Interviewer: The target is a rhodanese domain-containing protein from Rhodospirillales: MLKTLLSGLGLNRSANAMSDQIKTVDAATVMGWLKDGSAVIVDVREPHEHRAGHIPGATLVPLSRFDPACVPDATGKHLVFHCQSGRRCGPASAKMVAGGYTGDIHRLSGGMAAWMAASGPVER

The starting antibody Fv, numbered sequentially along each chain, is: VH: QITLKESGPTLVKPTQTLTLTCTFSGFSLKNSFLKLSWIRQPPGKALEWLALIVGDNVKRNNPSLKSRLTVTKDTSKNQVVLTMTNMDPVDTATYYCARMALPPSLAYWGQGTLVTVSS VL: DIQMTQSPSSLSTSVGDRVTITCRASQGISNHLAWYQQKPGKAPKLLIYEISRLNSGVASRFSGSGSGTDFTFTISSLQPEDVATYFCQQHENGRYTFGQGTKLEIK

The predicted pose of the binder on its target:
């Protein structure tokens, strides 16, 4: 009954549209995108975490003061968010969508920890 | 490949409203998360940031000028427009539009247009 | 608003000399710091982004360093074509502010 009522109000469509924008990707896929220059990587961790190690070429936009205006234009490329465990990417993605971003947002599965476990290159 | 060009009047009288247009080539404003700034430079002086537009919904103005500035996007013409009210001789400057992308800084600048404000 | 204090305002030195220009931010700006070169009558050219990363096509004699609020731009060996005005710029809050500029001349 609640599901039918929400469908009648269009709430299911809005939730599905947001769910469709947010994708999960593994480290191997992102490594491929880095190699061919088709990824825009955003690190939503704090500055000290970024300095300790990040995905090569990642732009630092900390969640604590996340501003969509600081995220690079990813037109024609894959926008990828990374954090330590993947947990901080959700709120950052929501701020992007609220700011009018309509493209896909790729969350790195398992964040920086999974990246390092897969022997992904690290930049300081 | 991506180019920006400022256009508009080169001479404006005090109190008039200035309207400048930034036109894009090699880049479509439609379906983009554009980050574009307007910047000015009085002759022989420092760069001064005026305004930022990001996508459709995010606009930022220099606090010292914010009541005078309006920035709009026209995707059908592939243009961003700056309007600045109540022009004064101290507003004489070269006006630039610049785009932030990769690298994540103002990497793409127009050539600039000199606007002189005098009687 | 975040102020950028750049020094010196002008500098005159010899070809081959090491040039150092500093910027201080009024508060922490993460790594959201860039350096631009501007020649008379031209738009600024991005040299360095994210404190220390060279933009494509920029000569290796240019470098940047710093953290927190204190940042340094260096030309390791000045060349005649480096005569220009140099600006630092921050974008921490999506509002851009520039340093006052450093006019670099050759003696």
């Amino acid at each position: 009954m609640l599901k039918t009522l929400l469908s009648g109000l269009g709430l299911n469509r809005s939730a599905n549209a947001m769910s469709d924008q947010i994708k999960t990707v593994d480290a191997a896929t992102v490594m491929g995108w880095l190699k061919d220059g088709s990824a825009v990587i955003v690190d939503v961790r704090e500055p000290h975490e970024h300095r300790a190690g990040h995905i090569p070429g990642a732009t630092l936009v900390p969640l604590s003061r996340f501003d969509p205006a600081c995220v690079p234009d990813a037109t024609g490329k894959h926008l990828v968010f990374h954090c330590q465990s993947g947990r901080r990417c959700g709120p950052a993605s929501a701020k992007m969508v609220a700011g009018g971003y309509t493209g896909d947002i790729h969350r790195l599965s398992g964040g920086m920890a999974a990246w390092m476990a897969a022997s992904g290159p690290v930049e300081r | 490949q991506i180019t920006l060009k400022e256009s508009g009047p080169t001479l404006v009288k005090p109190t008039q409203t200035l309207t400048l247009t930034c036109t894009f080539s090699g880049f479509s404003l439609k379906n983009s998360f554009l980050k574009l700034s307007w910047i000015r430079q009085p002759p022989g002086k420092a760069l001064e940031w005026l305004a930022l537009i990001v996508g459709d919904n995010v606009k930022r103005n220099n606090p010292s000028l914010k009541s005078r500035l309006t920035v709009t996007k026209d995707t059908s013409k592939n243009q961003v427009v700056l309007t600045m009210t109540n022009m004064d001789p101290v507003d004489t400057a070269t006006y630039y539009c610049a785009r932030m992308a990769l690298p994540p800084s103002l990497a793409y600048w127009g050539q600039g247009t000199l606007v002189t404000v005098s009687s | 608003d975040i102020q950028m204090t750049q020094s010196p305002s002008s500098l005159s030195t010899s070809v081959g000399d090491r040039v150092t220009i500093t910027c201080r931010a009024s508060q922490g700006i993460s790594n959201h710091l860039a350096w631009y070169q501007q020649k008379p009558g031209k738009a600024p050219k991005l040299l360095i982004y994210e404190i220390s990363r060279l933009n494509s096509g920029v000569a290796s004699r240019f470098s940047g360093s710093g953290s927190g609020t204190d940042f340094t731009f260096t030309i390791s060996s000045l060349q005649p074509e480096d005569v220009a005005t140099y600006f630092c710029q921050q974008h921490e809050n999506g509002r851009y502010t520039f340093g006052q500029g450093t006019k670099l001349e050759i003696k």

Designer: All effects on binding are estimated from modeled structures, and neither has been tested experimentally.

Interviewer: With H: marking the heavy chain, L: the light chain and no prefix the target, how does predicted affinity change with A to K at position H:101?

Designer: Predicted affinity holds about steady, so the starting design remains our template. In CDR-H3, alanine only grazes P72 and D73, while lysine rests against D73 and forms a backbone hydrogen bond with it. H:K35 loses some contacts, which may offset that gain.

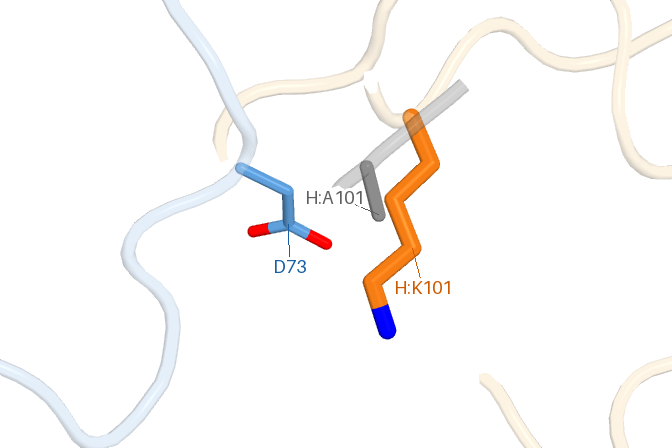
A to K at H:101 beside target D73, with the old side chain gray, the new one orange and the target blue. These views use one predicted model apiece and draw its polar contacts as dashes; the text goes by what most predictions agree on, which may be fewer bonds.

Interviewer: Classify the effect on binding of R to K at position H:60 with G to R at position L:94.

Designer: Decreased, by prediction. In the template, H:R60 forms a salt bridge with D67, and L:G94 lies close to D67, A69 and C70. The mutant has no reliable pose. Arginine might crowd that spot, but neither mutation is isolated.

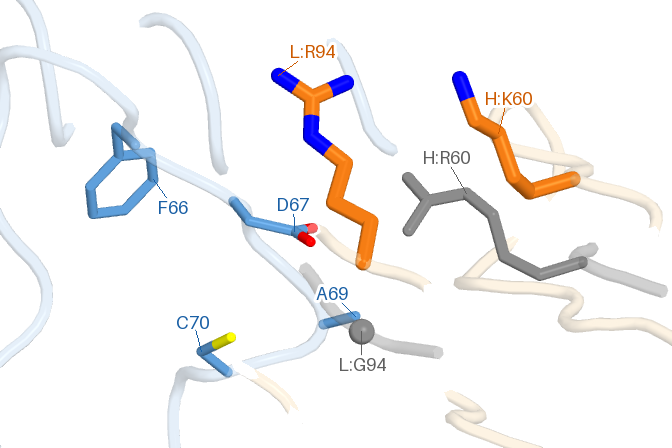
G to R at L:94 and R to K at H:60, with target F66, D67, A69 and C70.

Interviewer: What would you expect from K to W at position H:35 with E to H at position L:92?

Designer: I would expect much weaker binding. H:K35 in CDR-H1 hydrogen-bonds to the backbone of A69 and V71, and L:E92 in CDR-L3 forms a salt bridge with R65. Both charged side chains go at once and the mutant cannot be placed confidently, so either could be responsible.

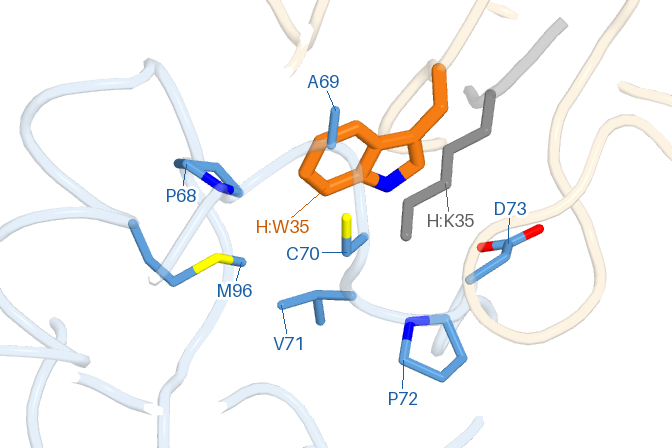
K to W at H:35, with target P68 through D73 and M96.

Interviewer: How does K to Y at position H:35, alone, fare against the template?

Designer: It is predicted to fare far worse. Lysine's slender chain and charged tip suit backbone carbonyls, which a rigid tyrosine ring probably cannot reach in the same way. The new contacts are uncertain.

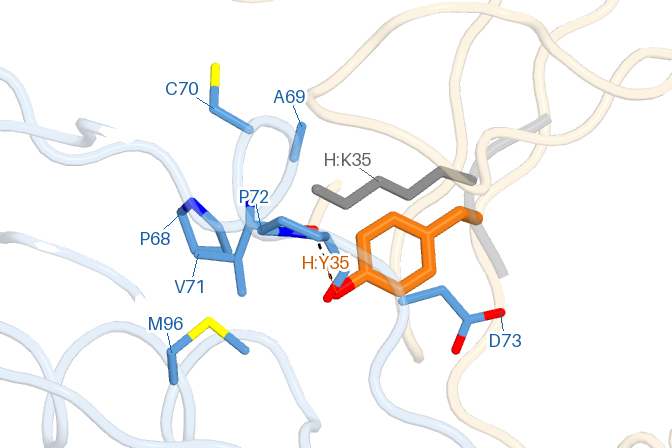
K to Y at H:35, with target P68 through D73 and M96.

Interviewer: Describe the change in predicted affinity from P to E at position H:104 with E to W at position L:92.

Designer: Predicted affinity falls. The mutant gives up the CDR-H3 proline that sits against T59 and the negative charge facing R65. No dependable pose emerges, and I cannot separate the two effects.

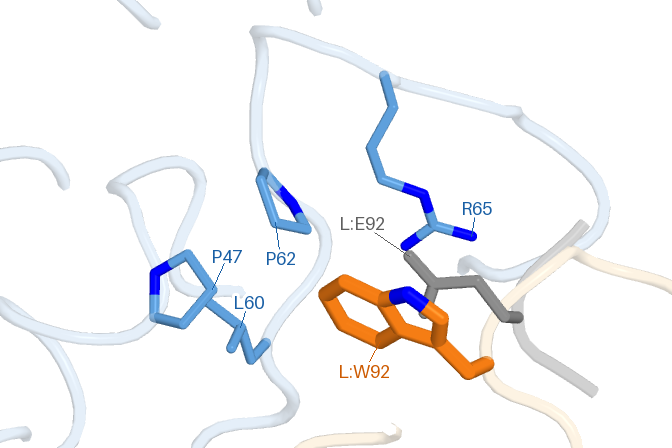
E to W at L:92, with target P47, L60, P62 and R65.

Interviewer: Is binding increased, decreased or unchanged by K to M at position H:35?

Designer: Greatly decreased, in the prediction. Methionine is long and flexible like lysine, but its side chain cannot donate hydrogen bonds. Although the pose is unresolved, this suggests that the A69 to V71 backbone needs the charged amino group, and that bulk alone does not explain the aromatic mutants.

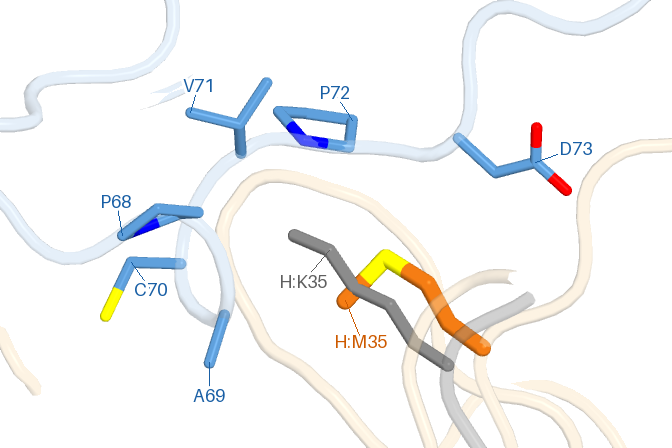
K to M at H:35, overlaid on the template's pose, with target P68 through D73.

Interviewer: What should E to R at position L:92 do to binding strength, if anything?

Designer: It is expected to weaken it. The salt bridge partner of R65 becomes another positive charge, so repulsion is plausible, though there is no trustworthy structure to show it.

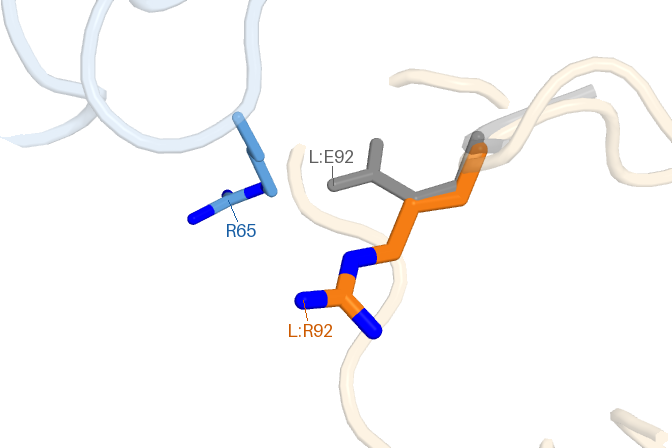
E to R at L:92, overlaid on the template's pose, with target R65.

Interviewer: How does the mutant with G to D at position L:94 compare?

Designer: It fares worse in the prediction, and its placement is uncertain. This CDR-L3 glycine skims D67, A69 and C70. Mutants carrying either charge here lose ground, which hints at limited room or a need for glycine's flexibility.

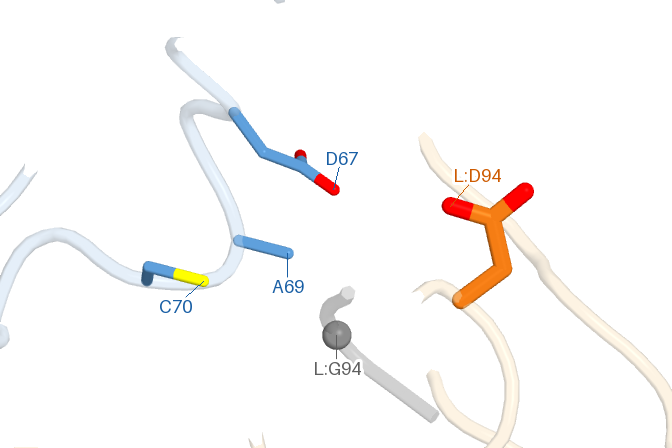
G to D at L:94, overlaid on the template's pose, with target D67, A69 and C70.

Interviewer: What happens to predicted affinity with V to L at position H:58 and S to R at position L:30?

Designer: Predicted affinity falls sharply, so the template is still the starting design. There, H:V58 touches G99 and L:S30 hydrogen-bonds to R65. Arginine might repel R65, but without a settled pose or separate mutants, leucine could matter too.

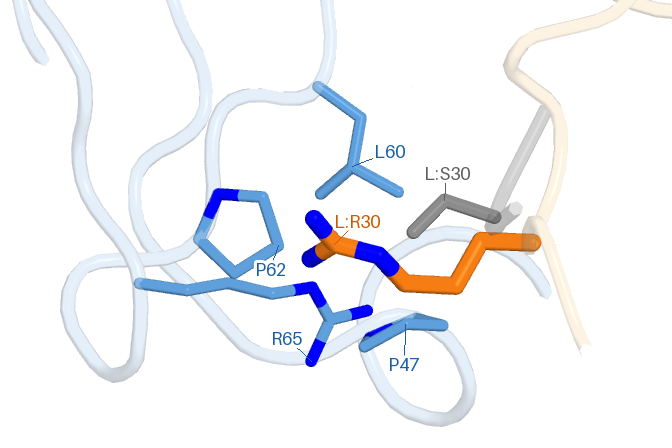
S to R at L:30, overlaid on the template's pose, with target P47, L60, P62 and R65.

Interviewer: Classify the effect of H to F at position L:91.

Designer: Predicted binding is increased, and this mutant becomes the template. The CDR-L3 histidine hardly reaches C70, whereas phenylalanine packs against it, probably a better match for the nonpolar cysteine. Elsewhere, H:V54 meets P68, H:P103 meets C70, and H:D56 gains a backbone hydrogen bond with G99. H:K35 loses its bond to A69 and its packing on V71, and H:L102 leaves P72.

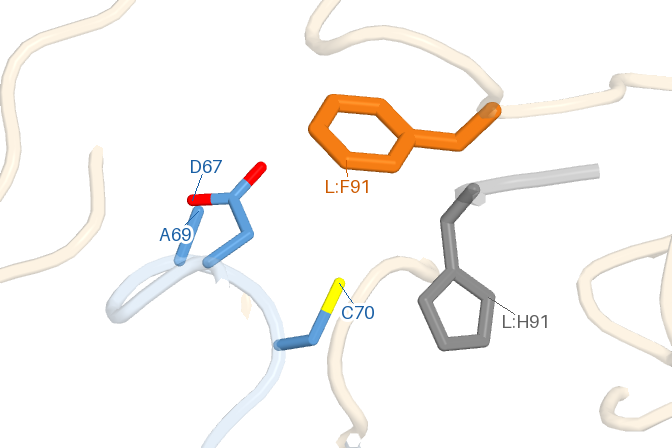
H to F at L:91, with target D67, A69 and C70.

Interviewer: What would you expect F to T at position H:33 to do?

Designer: Weaken binding, according to the prediction, so phenylalanine stays. Its ring in CDR-H1 covers P68, M96, G100 and Y101. Threonine keeps only Y101 and adds a hydrogen bond to D73, while CDR-H2 loses contacts with P68, A98 and G99. The new bond apparently cannot make up for uncovering this largely hydrophobic patch.

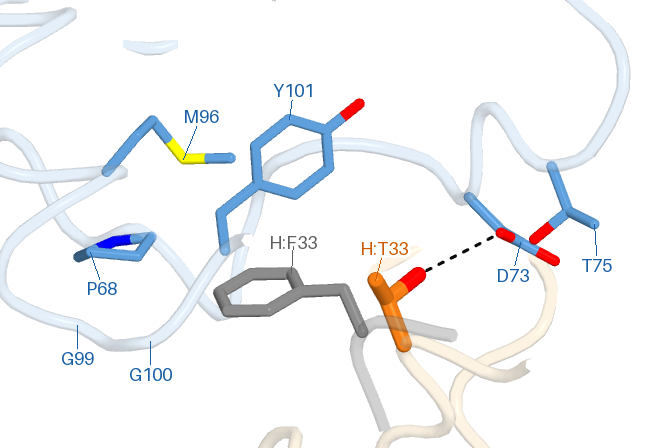
F to T at H:33, with target P68, D73, M96, G100 and Y101.

Interviewer: How does N to Y at position H:57 fare?

Designer: About equally, as modeled, and it is not carried forward. The CDR-H2 asparagine hydrogen-bonds to the A98 backbone and touches G99. Tyrosine spreads over P68, M96 and G99 through Y101, but H:F33 shifts from P68, M96 and G100 toward D73 and A74. The rings seem to compete for one patch.

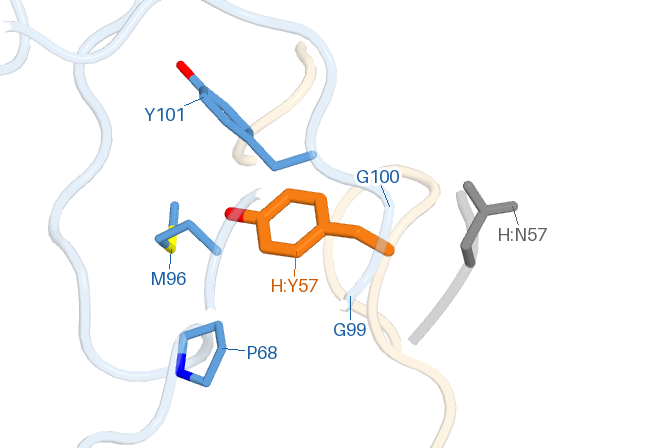
N to Y at H:57, with the template overlaid on the mutant's pose, beside target P68, M96 and G99 through Y101.

Interviewer: Describe the change in predicted affinity from H to F at position L:32.

Designer: Predicted affinity rises, and the mutation joins the template. In CDR-L1, histidine only brushes L60 and C70, while phenylalanine lies against T59 and C70. Again, a nonpolar ring seems to suit the cysteine's surroundings. CDR-L2 also gains hydrogen bonds, from L:E50 to T59 and from L:R53 to the G57 backbone.

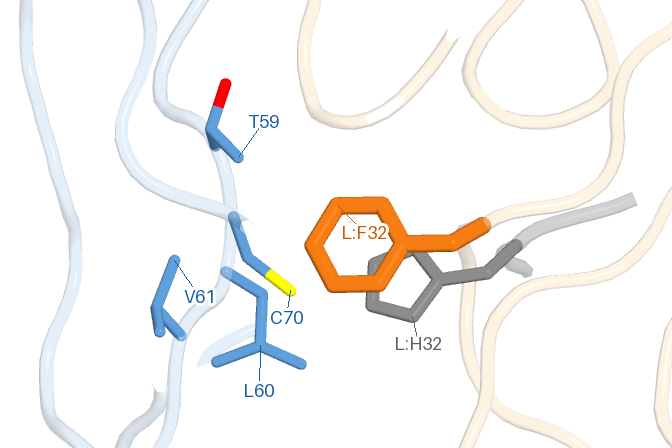
H to F at L:32, with target T59, L60, V61 and C70.

Interviewer: How would you classify V to I at position H:58 together with P to G at position H:103?

Designer: Computed binding is increased, and both enter the template. Valine had only marginal contact with G99, and the larger isoleucine packs against P68. Glycine gives up proline's packing on C70 and P72, but may let CDR-H3 settle differently. H:K35 regains its bond to A69, and L:N31 hydrogen-bonds to the L60 backbone. Neither mutation can be credited alone.

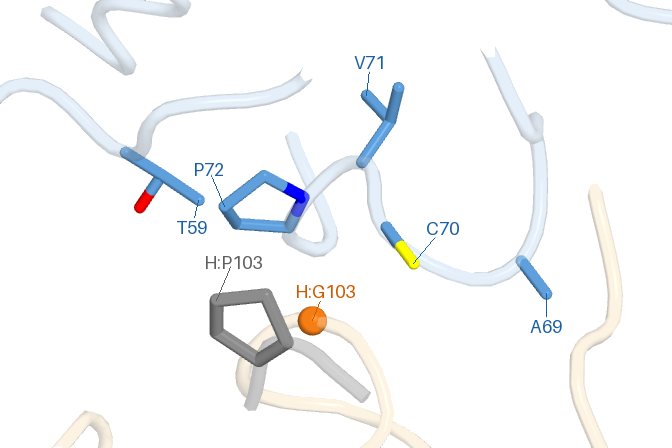
P to G at H:103, with target T59 and A69 through P72.

Interviewer: What, if anything, should I to Q at position H:58 do?

Designer: Probably nothing to predicted binding, so isoleucine stays. Glutamine trades the P68 packing for glancing contact with P68, K95 and G99, and H:N57 loses its bond to A98. Those contacts appear dispensable.

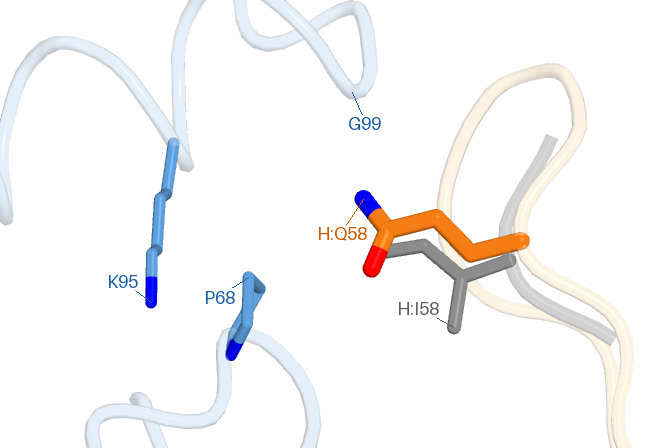
I to Q at H:58, with target P68, K95 and G99.

Interviewer: How does R to N at position H:60 compare with the template?

Designer: It is predicted to fare about equally, and the template keeps arginine. The D67 salt bridge disappears and asparagine finds no lasting partner, while H:I58 picks up G99. The bridge may contribute little overall.

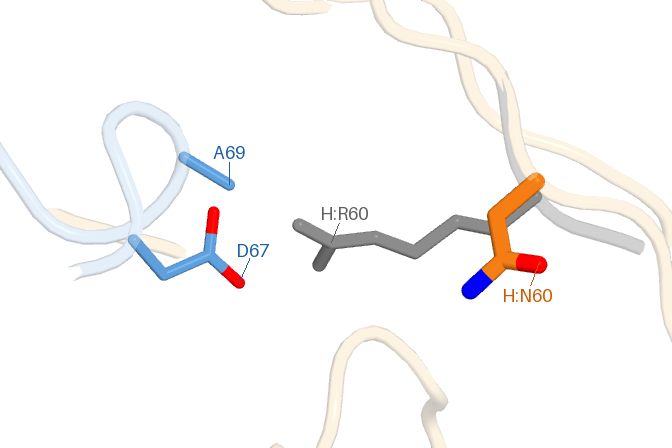
R to N at H:60, with target D67 and A69.

Interviewer: How does predicted affinity respond to A to I at position H:101?

Designer: Predicted affinity holds roughly steady, so alanine remains. Both residues make a backbone hydrogen bond with D73, and isoleucine adds packing there. As with lysine, the larger side chain seems to bring little.

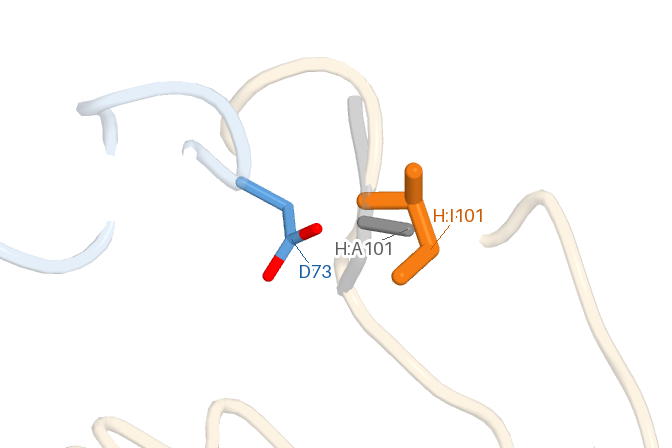
A to I at H:101, with target D73.

Interviewer: Which design ranks best overall?

Designer: The one carrying L:F32, L:F91, H:I58 and H:G103. It is predicted to bind far better than the start, with a confidently modeled interface: VH: QITLKESGPTLVKPTQTLTLTCTFSGFSLKNSFLKLSWIRQPPGKALEWLALIVGDNIKRNNPSLKSRLTVTKDTSKNQVVLTMTNMDPVDTATYYCARMALGPSLAYWGQGTLVTVSS VL: DIQMTQSPSSLSTSVGDRVTITCRASQGISNFLAWYQQKPGKAPKLLIYEISRLNSGVASRFSGSGSGTDFTFTISSLQPEDVATYFCQQFENGRYTFGQGTKLEIK

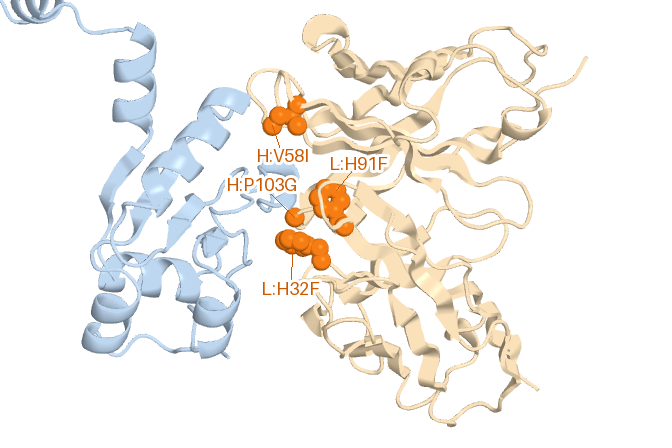
The final complex, with the target pale blue, the binder pale orange and side chains that differ from the start as orange spheres.

Interviewer: What does this target want from a binder?

Designer: The predictions favor nonpolar rings at L:32 and L:91 around C70, phenylalanine at H:33 over M96 and Y101, and lysine at H:35 bonding to the backbone of A69 and V71. They also favor H:I58 and H:G103 as a pair, although H:58 tolerates glutamine. H:57, H:60 and H:101 accept the substitutions tried singly, without clear gain.

They argue against aromatics or methionine at H:35, threonine at H:33 and a charged replacement for L:G94. Near R65, they favor keeping L:E92 and, less certainly, L:S30, and avoiding added positive charge.